The starting design is a 63-residue minibinder that lies across the helices of its target, an HPt domain-containing protein from Alteromonas.

Target: MNPDTLASQYTNSELWNRSAALGRLAGNETLLNRIADMFIAQIGQKQSQLQSAIDAEDAEAIRFESHSIKGVSGDVGADAVRQKSAEMEQLAKLGVLEDMPEHMLQLSVLIRATTMLMEKK

Starting design: MSREAYKAPMEAAMADDFTVAGARKAGFTEDEIIEIVLARMKYLGLSMEEQKEHDRQLEELAQ

A model of the two together, with the target as the first chain:
């Protein structure tokens, strides 16, 4: 795992595109902060569920959990997390699982970097 | 534009192609959009089994 190397490849706005998410919410900062807090509260359990699916090599469960992470990350503007989870969802749809442990490590690094930015809001 | 049935906001929240802009174009009020966004976040935070059970119950209500 190369957390400093991977996270350093992303700008703060790629990790959390607050302005784009705010624009989609018509400038409602209170709502954005609420869903960012929900993302922070929920994402750990989603990570554990996805890790379990990967350990089981359960392609449909990987696809399902990746899809859910893509959805919540898209809603809050966590663009890097959304992009990685979308890649994992697509690979799972194709049954291409051999690199999922590395993808999961990368996803976890991005989630940590993003949630650290969100906690400073 | 139809804002049908007590199920419609939840169906919008669960849609793969959900957007706030789409909900606004469909005629949902800003308060309704807030509820949809919050419901969507809650739904997506559920486990796979919980989401599938929620889907099944919602499908029964649509009949």
């Amino acid at each position: 795992m190369n957390p400093d190397t991977l996270a350093s490849q992303y700008t703060n706005s790629e990790l959390w595109n607050r302005s784009a998410a705010l624009g989609r919410l018509a400038g409602n900062e209170t709502l954005l902060n609420r869903i960012a807090d929900m993302f922070i509260a929920q994402i750990g359990q989603k990570q554990s569920q996805l890790q379990s699916a990967i350990d089981a090599e359960d392609a449909e469960a990987i696809r399902f959990e990746s899809h859910s992470i893509k959805g919540v990350s898209g809603d809050v503007g966590a663009d890097a997390v959304r992009q990685k989870s979308a890649e994992m969802e697509q690979l799972a749809k194709l049954g291409v699982l051999e690199d999922m442990p590395e993808h999961m490590l990368q996803l976890s690094v991005l989630i940590r970097a993003t949630t650290m930015l969100m906690e400073k809001k | 534009m139809s804002r049908e049935a007590y199920k419609a906001p939840m169906e919008a929240a669960m849609a793969d192609d959900f957007t706030v802009a789409g909900a606004r174009k469909a005629g949902f009020t800003e308060d309704e959009i807030i509820e949809i966004v919050l419901a969507r976040m809650k739904y997506l935070g559920l486990s796979m089994e919980e989401q599938k059970e929620h889907d099944r119950q919602l499908e029964e209500l649509a009949q």

All structures and outcomes here are computed, not measured in an experiment.

The binder's third helix supplies most of the interface. Its Met41 sits among nonpolar target side chains, and its Arg40 forms a salt bridge with target Asp75. The fourth helix leans on target Phe64. Each mutant is made from the template, meaning the best design so far, and compared with it.

What do R24F, L38A and L44Y do together? Binder Arg24 grazes target Ala26, Leu38 rests on target Leu31 and Arg34, and Leu44 covers target Gly71 and Val72 while its backbone hydrogen-bonds to target Lys46.

Prediction: Computed binding goes down sharply. The binder shifts, Phe24 settles around target Leu25 and Leu31, Ala38 only brushes target Met38, and Tyr44 meets target Phe64 and Ser68. Losing the Arg40 salt bridge in this move probably contributes.

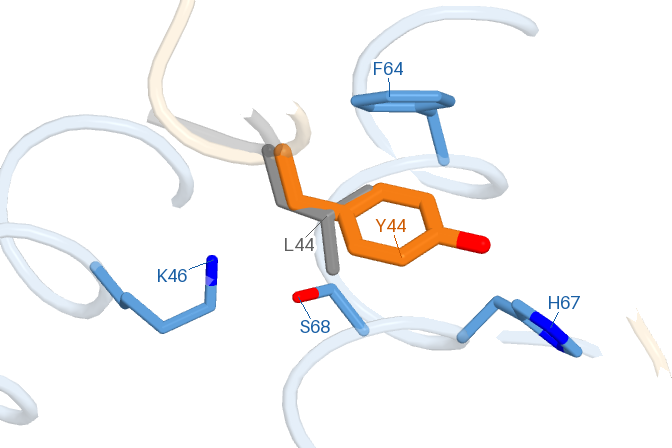
L44Y near target Lys46, Phe64, His67 and Ser68, with the old binder overlaid on the new pose, the old side chain gray, the new one orange and target residues blue. The close-ups each come from a single predicted structure, whose polar contacts are dashed; only those that persist from model to model count as bonds in the text.

How does M41W fare? Binder Met41 touches target Ile35, Met38, Phe39, Val72, Asp75 and Val76, and its backbone hydrogen-bonds to target Gln42.

Prediction: The edit is predicted to be very harmful. The binder can no longer be placed reliably, perhaps because a rigid indole cannot fit where flexible methionine does.

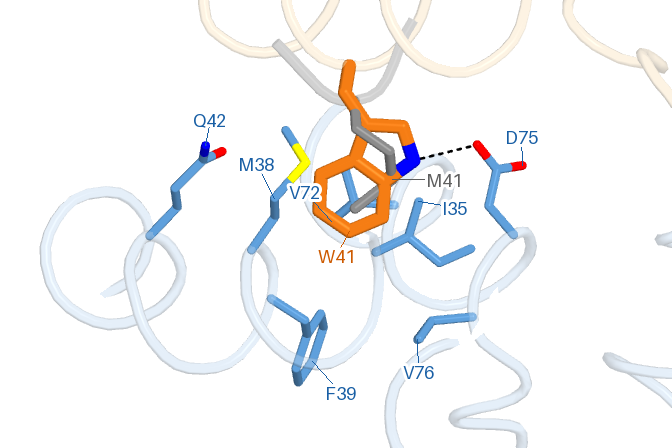
M41W among target Ile35, Met38, Phe39 and Val72.

What about I34L with L44S? Binder Ile34 touches target Leu31, and Leu44 lies over target Gly71 and Val72.

Prediction: This mutant is far inferior by the score. Leu34 still touches target Leu31, while Ser44 hydrogen-bonds to target Gln42 and Lys46. These bonds seem not to repay the lost leucine packing, and binder Leu46 also loses its backbone bond to target Lys46.

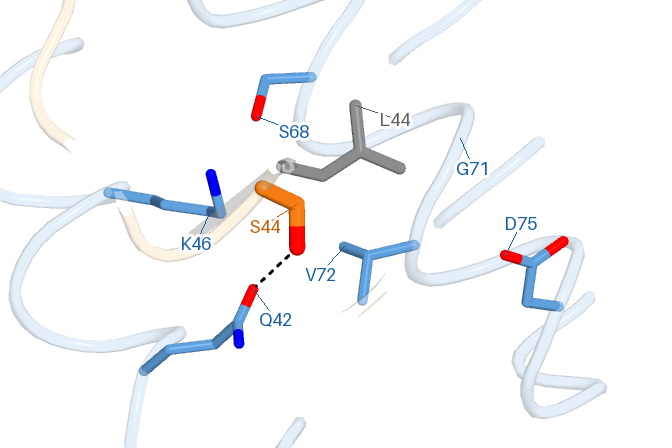
L44S with target Gln42, Lys46, Gly71 and Val72.

Does I34Y, at the binder's contact with target Leu31, change anything?

Prediction: It is predicted to be harmless but no real gain, so the template stays. Tyr34 keeps the contact and adds a hydrogen bond to target Arg34, which may be worth little in competition with water.

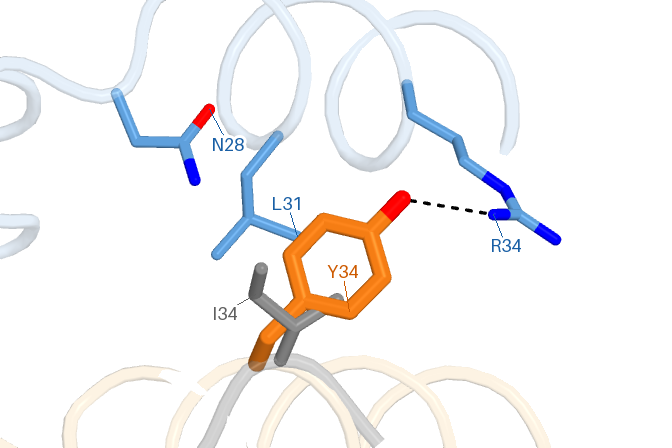
I34Y beside target Asn28, Leu31 and Arg34.

What follows from L38H, L44S and M48T? Binder Leu38 touches target Leu31 and Arg34, Leu44 covers target Gly71 and Val72, and Met48 meets target Ala61 and Phe64.

Prediction: The set is expected to reduce affinity. The binder sits differently, and none of the new residues holds a steady contact. Replacing three nonpolar side chains with polar ones probably removes too much packing.

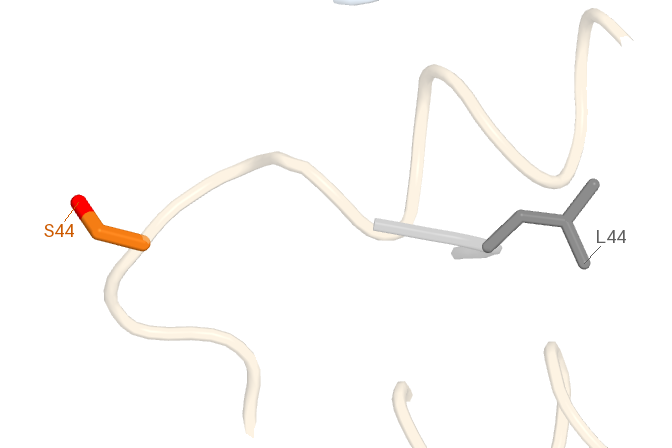
L44S with the old binder overlaid on the new pose and no target residue near enough to draw.

How do V37L, G45A and M48E compare? Binder Val37 touches target Leu31 and Ile35, Gly45 skims target Gln42 and Lys46, and Met48 rests on target Ala61 and Phe64.

Prediction: Computed binding goes up, and this mutant becomes the template. Leu37 additionally reaches target Asp75, Ala45 presses on target Gln42, and Glu48 stays on target Phe64, though near the like charge of target Glu60. Binder Arg24 gains a hydrogen bond to the backbone of target Arg24, while binder Gln51 loses its bond to target Ser68. Fuller packing along the third helix may explain the gain, but no edit is isolated.

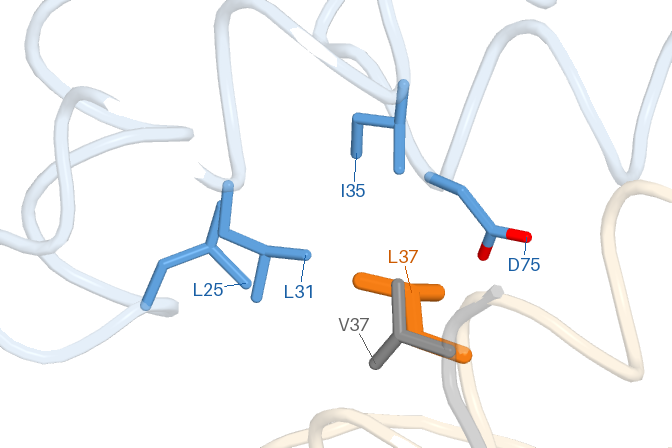
V37L with target Leu25, Leu31, Ile35 and Asp75.

What happens with P9I and L37M? Binder Pro9 has no lasting target contact, and Leu37 touches target Leu31, Ile35 and Asp75.

Prediction: The pair is computed to be favorable and is carried forward. Met37 trades target Ile35 for Leu25, while Ile9 remains off the interface. Methionine's reach may help, or removing proline may steady the first helix.

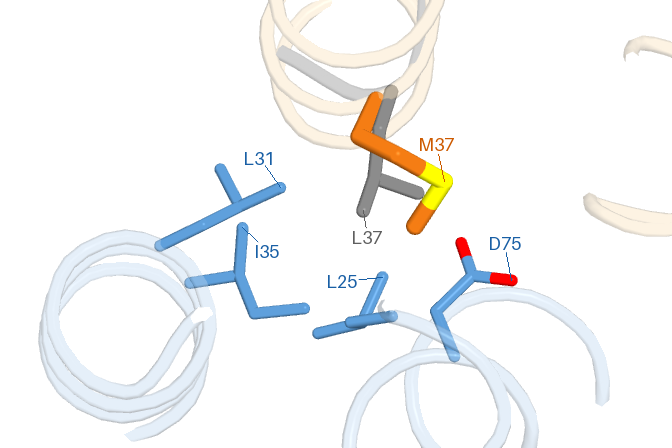
L37M with target Leu25, Leu31, Ile35 and Asp75.

Where do M37V, M41Y and E48M lead? Binder Met37 touches target Leu25, Leu31 and Asp75, Met41 fills the pocket around target Phe39, and Glu48 lies on target Phe64.

Prediction: The mutant is inferior by the score. Val37 loses target Asp75, and Met48 keeps target Phe64. Tyr41 hydrogen-bonds to the backbone of target Val72 but loses target Val76. A poorer pocket fit or the shorter residue at 37 could be responsible.

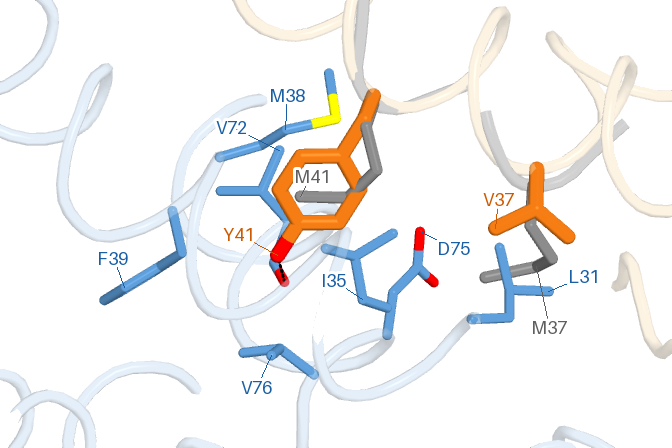
M41Y and M37V near target Leu31, Phe39, Val72 and Asp75.

Does R56K matter, given that binder Arg56 has no steady target partner?

Prediction: Computed binding stays about level, and the template is unchanged. Lys56 finds no partner either and preserves the charge, which likely explains the result.

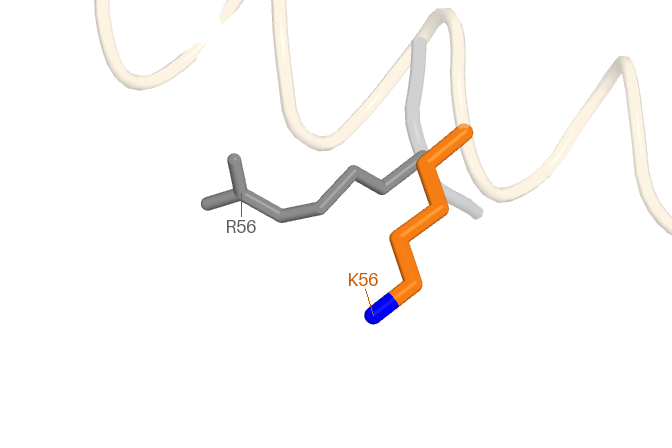
R56K, with no target residue close enough to show.

What of R24K, L44E and S47K? Binder Arg24 bonds to the backbone of target Arg24, Leu44 covers target Gly71 and Val72, and Ser47 grazes target Gln49 and Phe64.

Prediction: These edits are expected to reduce affinity greatly, and no dependable pose emerges. A carboxylate on the patch that leucine covered is one plausible cause.

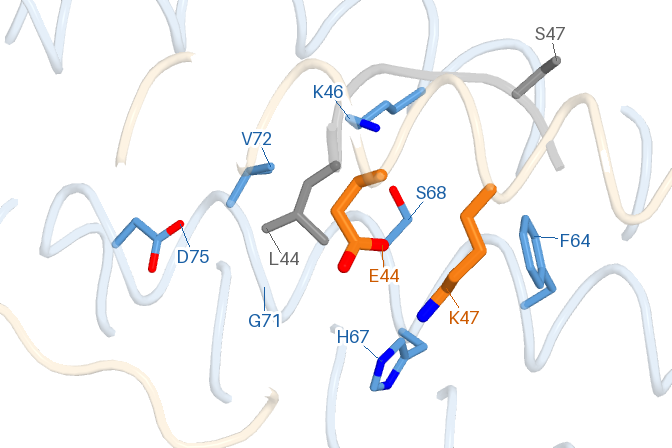
L44E and S47K with target Lys46, Phe64, Gly71 and Val72.

How does the binder respond to R40Y, L44I and L46I? Its Arg40 pairs with target Asp75, Leu44 lies on target Gly71 and Val72, and the backbones of Leu44 and Leu46 bond to target Lys46.

Prediction: The combination is computed to be highly unfavorable, leaving the pose uncertain. Tyrosine cannot form the salt bridge, and beta-branched isoleucines may distort the end of the helix.

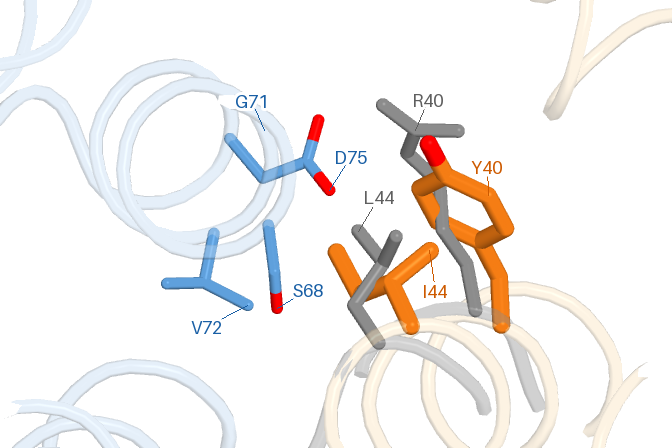
L44I and R40Y with target Gly71, Val72 and Asp75.

What do I34V and Q51R bring? Binder Ile34 touches target Leu31, and Gln51 touches target Phe64.

Prediction: Expected affinity is about the same, and neither edit is kept. Both contacts persist, and Arg51 adds a hydrogen bond to target Ser68. These positions appear tolerant.

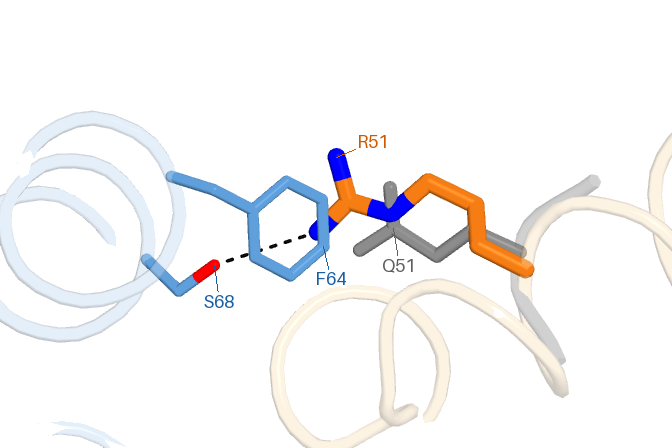
Q51R beside target Phe64 and Ser68.

What is the effect of D16F, F18L and E48P? Binder Asp16 hydrogen-bonds to target His67, Phe18 brushes target Asp75, and Glu48 rests on target Phe64.

Prediction: Computed binding goes down steeply. Phe16 touches target His67 without the hydrogen bond, Leu18 has no steady contact, and Pro48 stays on target Phe64. Binder Leu38, Met41 and Leu46 also lose contacts. The missing bond or proline's backbone constraints may unsettle the fit.

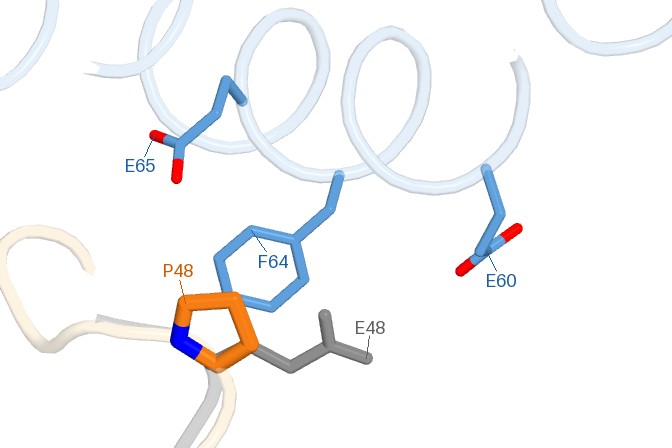
E48P near target Glu60, Phe64 and Glu65.

Does A21E matter, given that binder Ala21 has no steady target partner?

Prediction: The edit is predicted to be helpful and joins the template. Glu21 makes no steady contact either, although binder Asp16 now also presses against target His67. The contacts do not clearly explain the gain.

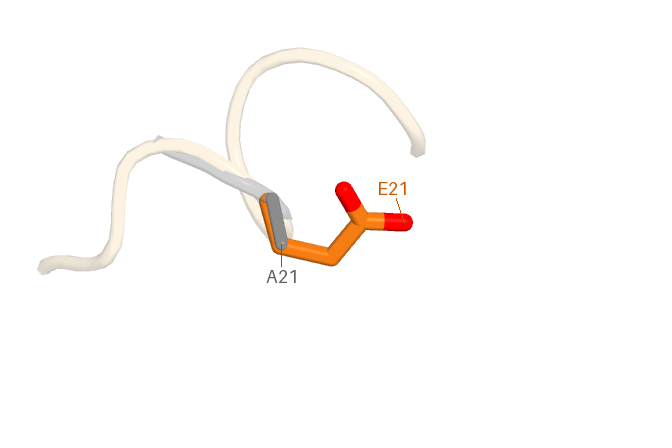
A21E, with no target residue within drawing range.

How do R24I and M37W turn out? Binder Arg24 bonds to the target backbone, and Met37 touches target Leu25, Leu31 and Asp75.

Prediction: By the score, this mutant is far inferior. The pose shifts, Ile24 meets target Leu25, and Trp37 lodges among target Ile35, Met38, Phe39 and Val72, hydrogen-bonding to target Asp75. Binder Leu38 and Arg40 lose packing. Tryptophan may be dragging the binder out of register by entering the pocket that Met41 uses.

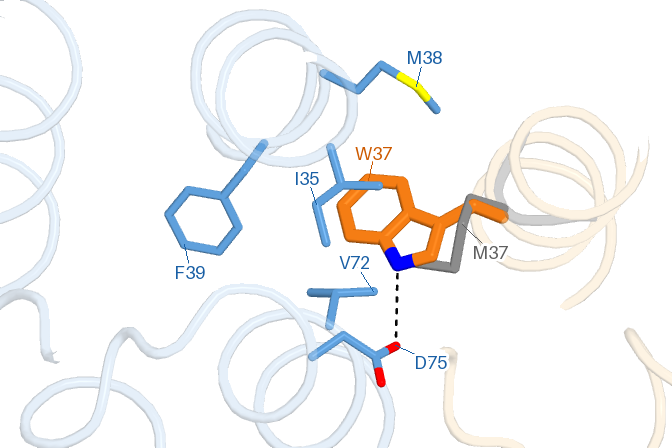
M37W near target Ile35, Met38, Phe39, Val72 and Asp75, with the old binder overlaid on the new pose.

What comes of D16E, R24K and M41L? Binder Asp16 bonds to target His67, Arg24 bonds to the target backbone, and Met41 touches target Ile35, Met38, Phe39, Val72 and Val76.

Prediction: Together they are expected to reduce affinity markedly. Glu16 keeps its hydrogen bond, but Lys24 merely grazes target Ala26. Leu41 touches target Ile35, Met38 and Asp75 and misses the rest of the pocket. Leucine's shorter reach and the lost arginine bond are both likely contributors.

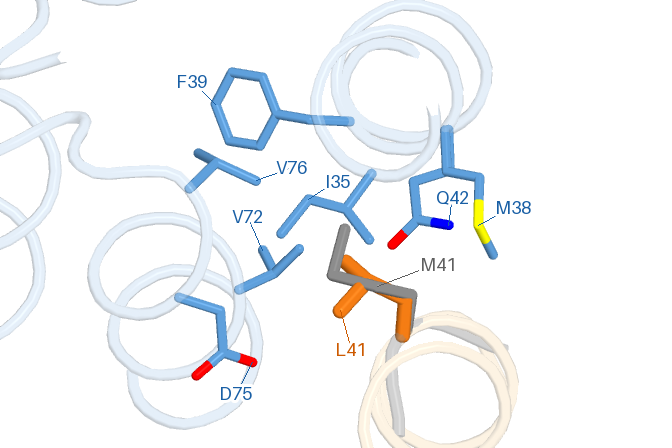
M41L with target Ile35, Met38, Phe39, Val72 and Val76.

The best design overall is the template that emerges with A21E. It carries P9I, A21E, V37M, G45A and M48E, is far superior to the start by the score, and has a confidently predicted interface.

Final design: MSREAYKAIMEAAMADDFTVEGARKAGFTEDEIIEIMLARMKYLALSEEEQKEHDRQLEELAQ

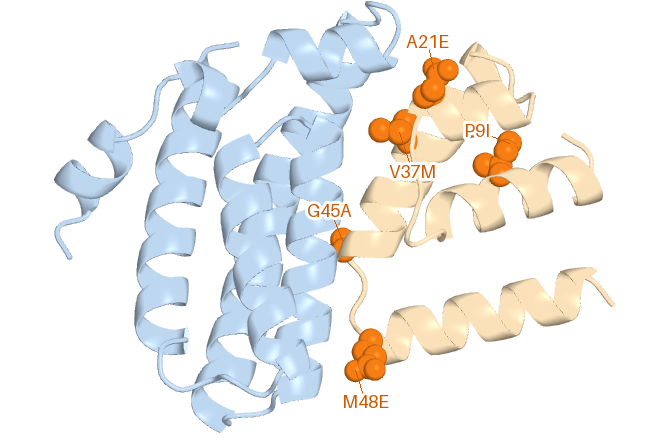
The whole final complex, with the target pale blue, the binder pale orange and side chains that differ from the start as orange spheres.

The predictions favor a binder whose third helix carries the interface. Position 41 suits methionine, long and flexible enough to reach target Phe39, Val72 and Val76. Position 44 suits leucine over target Gly71 and Val72, though its replacements all come with other edits. Around these, the favored design has a flexible nonpolar residue at 37, leucine at 38, alanine at 45, and Arg40 paired with target Asp75. Hydrogen bonds link binder Asp16 to target His67, binder Arg24 to the target backbone, and the binder backbone at 44 and 46 to target Lys46.

Binder positions 34, 51 and 56 appear to allow some variety, and glutamate at 21 is favored despite lacking a steady contact. The predictions argue against bulky aromatics at 37, 41 or 44, a shorter branched residue at 41, and polar or charged replacements for Leu44. Across these mutants, an added hydrogen bond does not appear to make up for lost nonpolar packing.